# Reshaping a helical minibinder against a YdhG-like protein

We begin with a minibinder of 66 residues in three helices. Its third helix lies along the target, a YdhG-like domain-containing protein from Exiguobacterium, while the other two add mostly charged contacts. Every structure and binding outcome here is a computed prediction, not a measurement.

The target: MSDPPKTGPTEQSVDAFIAQVEPPQRQADGITLRQFFEDVTGYEAVLWGSSLIGYGAYHYRYASGREGDSFYVGFSPRKTNLVLYLALGEDDISERLLTTLGTYRRGKSCIYVKKLTDIDLDVLRAMIEHSIHTLKTIYPS

The starting design: EDILDLEKSKERVRKYGEDYHKAAAEIREEMADKLEKGSEEYFDIKNRIMQFNVFFHEYKERKAKQ

In silico complex, binder last:
Amino acid sequence: MSDPPKTGPTEQSVDAFIAQVEPPQRQADGITLRQFFEDVTGYEAVLWGSSLIGYGAYHYRYASGREGDSFYVGFSPRKTNLVLYLALGEDDISERLLTTLGTYRRGKSCIYVKKLTDIDLDVLRAMIEHSIHTLKTIYPS
Amino acid sequence: EDILDLEKSKERVRKYGEDYHKAAAEIREEMADKLEKGSEEYFDIKNRIMQFNVFFHEYKERKAKQ
């Protein structure tokens, strides 16, 4: 990267990070989700910051010359929740997926899930696929 | 604040258009720069910015069809 230091992907081991996650139920869900996201997206898991597991990357640039990178989708296994980072809009597909996902709490920028057994993974797969399609449409390169 | 509020930002894009979106995106990035990189707060803003960009893309598509 040619810009001043900004948060981006790290070379830190995702497996080593998940090994430290507590409680054990969160860690188990993290292991499952890590592989699930890789299987759905075709990207390798990469640690962003201290706890965010991201998949893929796109580049953006503002008219001012400010630029950076971001991941398409990801998750963070936190102490009290799994946090999902998805790109869903106001379209009918996004709405249907959100109403059929299962039991979750919607934050201002993410989705909070207590356990993987609270949600339908087929719906989550569709949400991930839809998010990536949306972002590739916005950032085609 | 209002600039990070999704629904209020959508209203302002509908009223003031692309120029508002672009200026707001820059301000949101400046707000993120003041946070500890990699923190929960930092990624919260970054993900809100992504959501605003998704909305703006939908807005432009809807407007182009009119």

On that third helix, Phe43 rests against the target's Thr7, Trp48, Gly49 and Leu52, and Val54 meets its Thr134 and Ile138. Salt bridges reach the target's Arg66, Arg78 and Glu90. We compare each candidate with the parent sequence, meaning the best design so far.

## E58K

Binder Glu58, on helix 3, touches target Gly89 and hydrogen-bonds to the Glu90 backbone, close to the negative charges of Glu90 and Asp91. The prediction places E58K far below the parent sequence. No reliable pose emerges, so contacts cannot explain why the seemingly complementary charge fails.

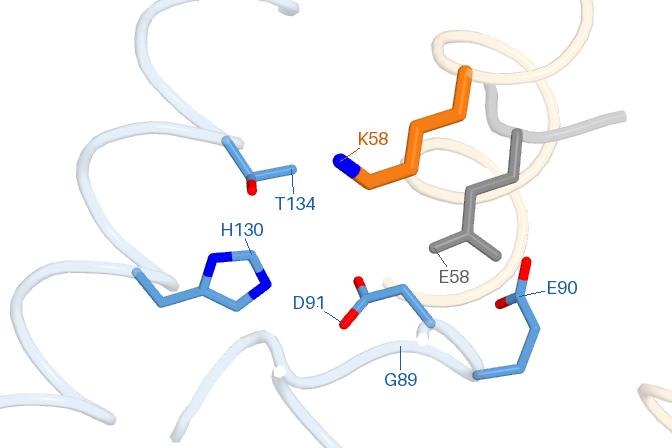
E58K near target Gly89, Glu90 and Asp91, with the old side chain gray, the new one orange and target residues blue. Here and below, any dashes link polar atoms that lie close in one sampled model; only those that persist from model to model count as bonds in the text.

## K37E

Lys37, in the binder loop before helix 3, leans on target Lys6 and Thr7. For K37E, computed binding is essentially unaltered. The glutamate hydrogen-bonds to Thr7, while gains and losses elsewhere may cancel out.

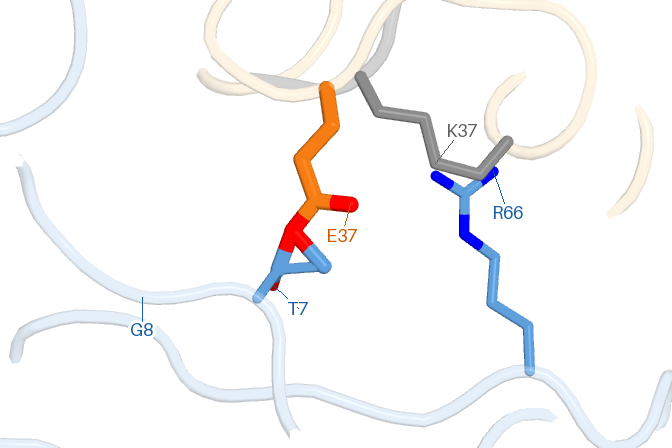
K37E beside target Thr7, Gly8 and Arg66, with the binders superimposed.

## F43M

Next, binder Phe43, in the patch around target Trp48 and Leu52, becomes methionine. With F43M in place, the binder is predicted to roughly match the parent sequence. Its pose differs, however, with methionine grazing target Asp91, Thr134 and Ile138, so we cannot conclude that it suits the original patch.

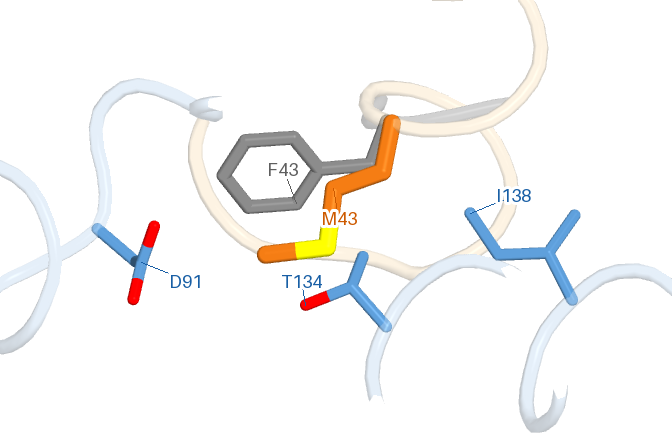
F43M near target Asp91, Thr134 and Ile138, with the binders superimposed.

## K10E and D44E

Binder Lys10, on helix 1, forms a salt bridge with target Glu90, and Asp44, on helix 3, hydrogen-bonds to target Ser109. Together, K10E and D44E weaken predicted binding. Glu44 holds Ser109 through a backbone hydrogen bond, while Glu10 faces a like charge. Repulsion is plausible, though this candidate cannot separate the substitutions.

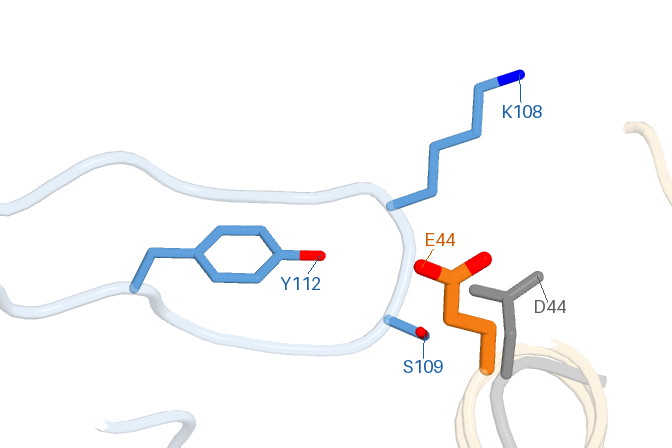
D44E beside target Lys108, Ser109 and Tyr112.

## E61D

Binder Glu61, late in helix 3, only brushes target Thr137. If the binder acquires E61D, the complex is expected to be far less stable. There is no dependable pose to inspect. Aspartate's lower helix propensity might contribute, but the contacts offer no explanation.

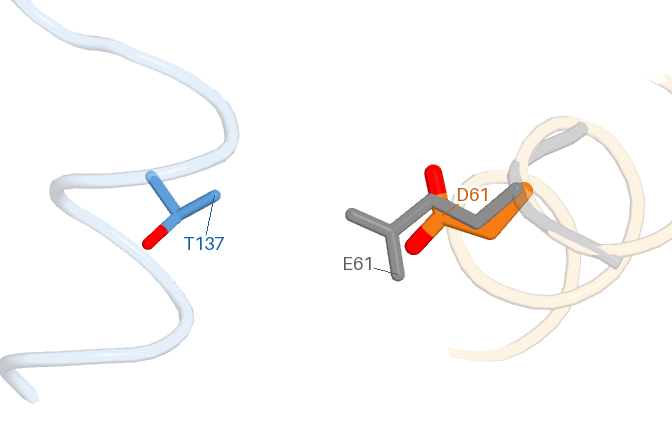
E61D overlaid on the parent's pose near target Thr137.

## M50R

Binder Met50, midway along helix 3, lies against target Ala87 and Leu135. The M50R candidate is a better predicted binder than the parent sequence, and we carry it forward. Arginine still touches Leu135 and hydrogen-bonds to target Tyr58 and the backbone of Phe71 and Tyr72. Its long stem probably preserves packing while its tip reaches polar partners.

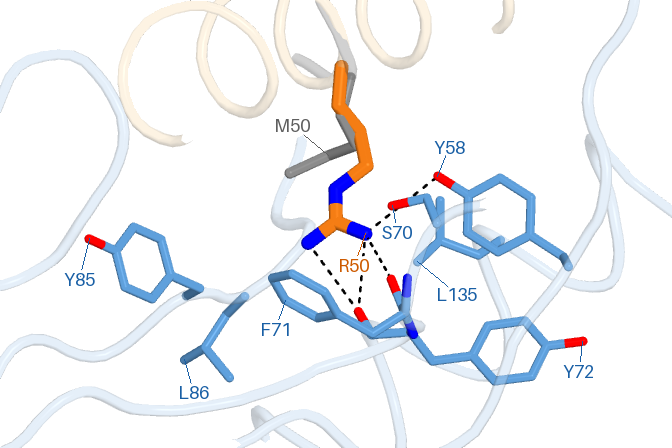
M50R among target Tyr58, Phe71, Tyr72 and Leu135.

## G38N

Gly38, in the binder loop, skims target Thr7, Gly49 and Ser50. Modelling ranks G38N below the parent sequence. Asparagine settles against target Lys6 and Gly49, but that packing may not repay the loss of glycine's backbone freedom.

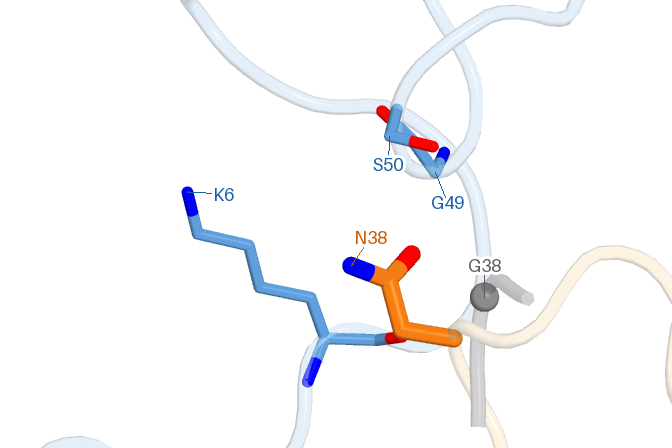
G38N beside target Lys6, Gly49 and Ser50.

## D44E

We return to binder Asp44, hydrogen-bonded to target Ser109. For D44E alone, computed binding is about the same. Glutamate also bonds to Ser109, which suggests that K10E drives the earlier pair's loss, although the parent sequence now differs.

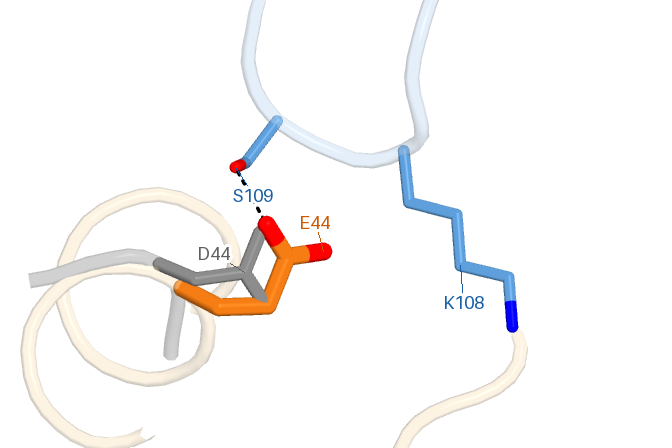
D44E beside target Lys108 and Ser109.

## D44S

Now the same binder aspartate, partner of target Ser109, becomes a small, neutral serine. With D44S, the binder is predicted to fall far short of the parent sequence. Its placement is uncertain. Since glutamate is tolerated, this position may need negative charge or more reach than serine offers.

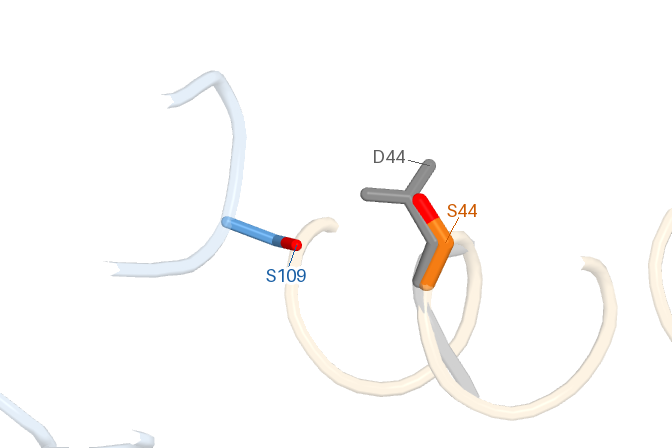
D44S overlaid on the parent's pose near target Ser109.

## N47H and E58I

On binder helix 3, Asn47 touches target Tyr85, and Glu58 meets the target loop at Gly89 and Glu90. Combining N47H and E58I has little effect on predicted binding. Histidine contacts target Tyr85 and Ser109 and hydrogen-bonds to the backbone of Leu86 and Ser109, while isoleucine finds no lasting partner. A gain may be offsetting a loss.

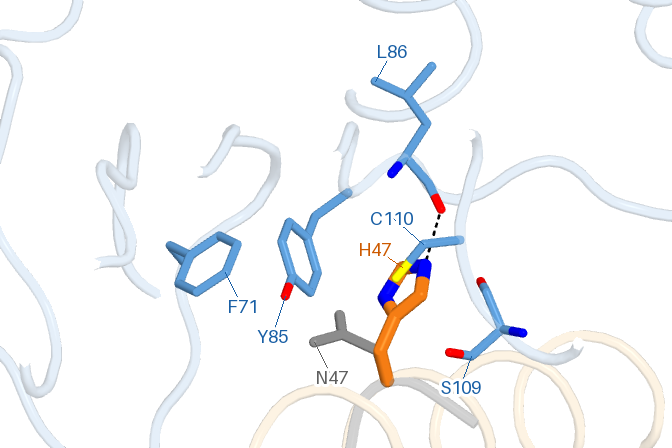
N47H among target Tyr85, Leu86 and Ser109.

## G38Y

Back in the loop, binder Gly38 lightly contacts target Thr7, Gly49 and Ser50. Given G38Y, the complex is expected to be much less stable. The binder adopts another pose, with tyrosine making no consistent target contact. As with asparagine, the loop may accommodate a side chain poorly.

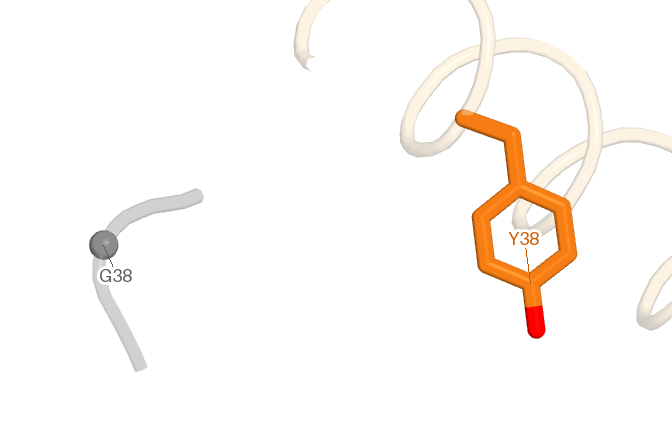
G38Y with the binders superimposed and no target residue close enough to draw.

## R50M and F52L

Binder Arg50 bonds to target Tyr58, Phe71 and Tyr72, whereas its helix neighbour Phe52 has no persistent target contact. The candidate with R50M and F52L is about as good a predicted binder as the parent sequence. Methionine returns to target Ala87 and Leu135, binder Glu26 gains a hydrogen bond to the target's Ser64 backbone, and binder Glu30 pairs with target Arg66. These contacts or Leu52 may compensate, so arginine's advantage seems to depend on context. We keep Arg50 and Phe52.

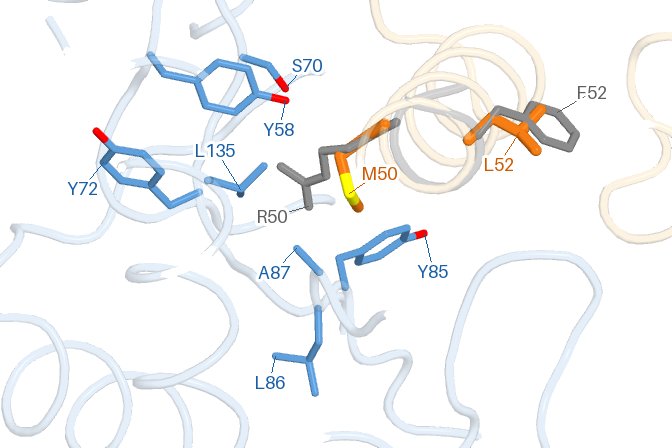
R50M and F52L with target Tyr58, Tyr72, Ala87 and Leu135.

## Y42R

Binder Tyr42, early in helix 3, rests on target Thr7. The calculation puts Y42R far behind the parent sequence. No trustworthy pose results, so lost aromatic packing is only a possible reason.

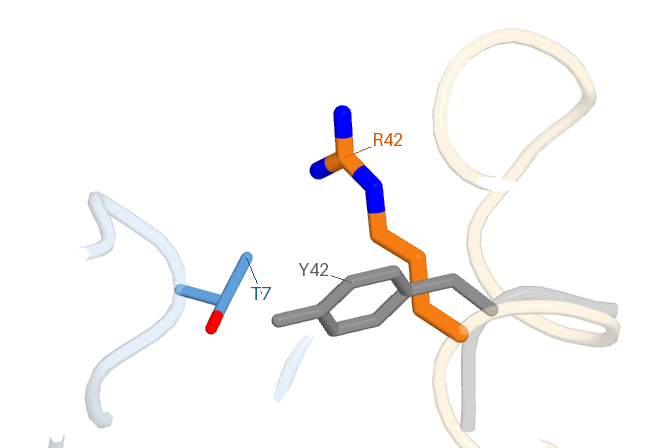
Y42R overlaid on the parent's pose near target Thr7.

## E40Q

Binder Glu40, also early in helix 3, lies against target Arg78 in a salt bridge. For E40Q, computed binding is much weaker. The pose shifts, and glutamine hydrogen-bonds to target Ser51 instead. These side chains are similar in size, so the lost charge is the likely cause.

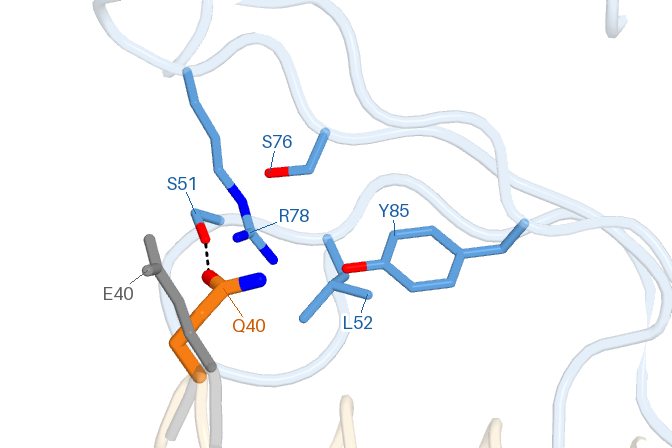
E40Q among target Ser51, Leu52 and Arg78.

## D33E and N47Q

Binder Asp33, on helix 2, pairs with target Arg66, and binder Asn47 touches target Tyr85. With D33E and N47Q, the binder is predicted to outbind the parent sequence, and both substitutions go forward. Glu33 keeps the salt bridge. Gln47 contacts target Tyr85 and Ser109 and bonds to the backbone of Leu86 and Ser109, as histidine does. Extra reach may help, but neither substitution is tested alone.

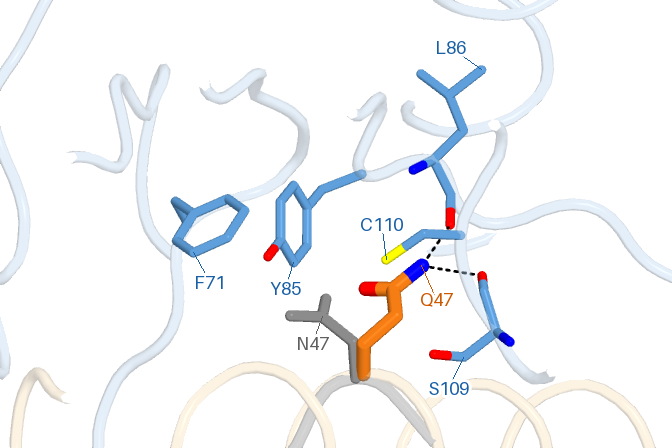
N47Q among target Tyr85, Leu86 and Ser109.

## R48E

Binder Arg48, on helix 3, presses against target Lys108 and Ser109, bringing positive charges together. R48E improves predicted binding and is kept. Glutamate touches Ser109 without forming a salt bridge to Lys108, so relief of repulsion is the likely reason. Contacts also rearrange elsewhere: binder Gly38 and Glu40 gain hydrogen bonds to target Ser50 and Ser51, respectively, while binder Asn53 loses its bond to target Tyr139.

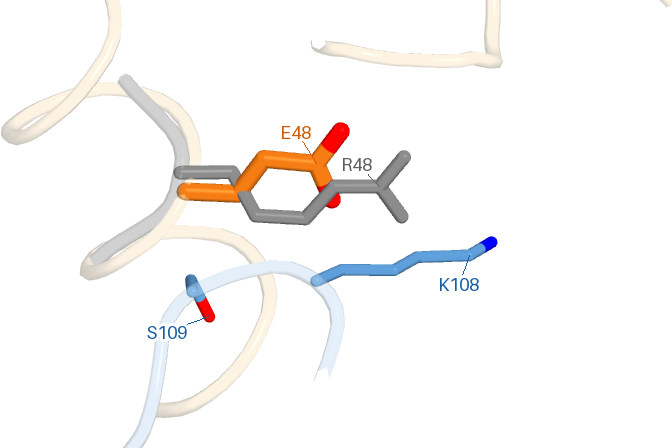
R48E beside target Lys108 and Ser109.

## D33E, N47Q, R48E and M50R together

The best design overall carries these substitutions. It is predicted to bind far better than the starting design, with a confidently modelled interface.

Its sequence: EDILDLEKSKERVRKYGEDYHKAAAEIREEMAEKLEKGSEEYFDIKQEIRQFNVFFHEYKERKAKQ

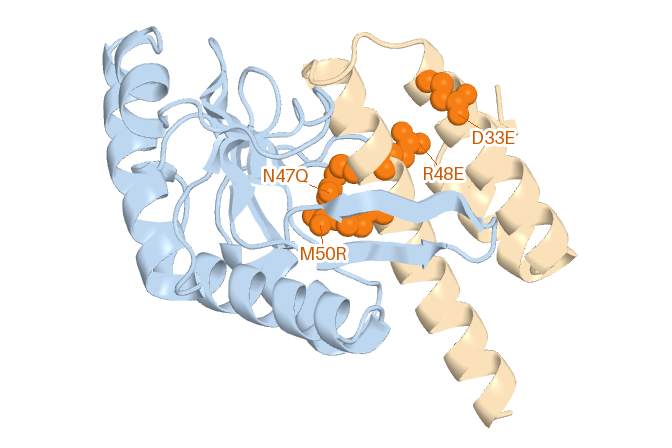
The whole final complex, with the target pale blue, the binder pale orange and side chains that differ from the start as orange spheres.

So what does this target want? The predictions favor an interface carried by binder helix 3, with Phe43 against the target's Trp48 patch and Val54 against its Thr134 and Ile138. Between them, they favor long hydrogen-bonding side chains that reach the target backbone: Arg50, although methionine serves alongside F52L, and Gln47, whose benefit is seen only with D33E.

They also favor matched charges. Binder positions 40 and 44 suit acids, which face target Arg78 in the final model, and the acids of helix 2 meet target Arg66. Binder Lys10 complements target Glu90, and glutamate is preferred to arginine at binder position 48, near target Lys108.

The predictions discourage replacing the binder's Gly38 with a larger residue or removing the charge at 40 or 44. They also weigh heavily against Y42R, E58K and E61D, for reasons the modelled contacts leave unresolved.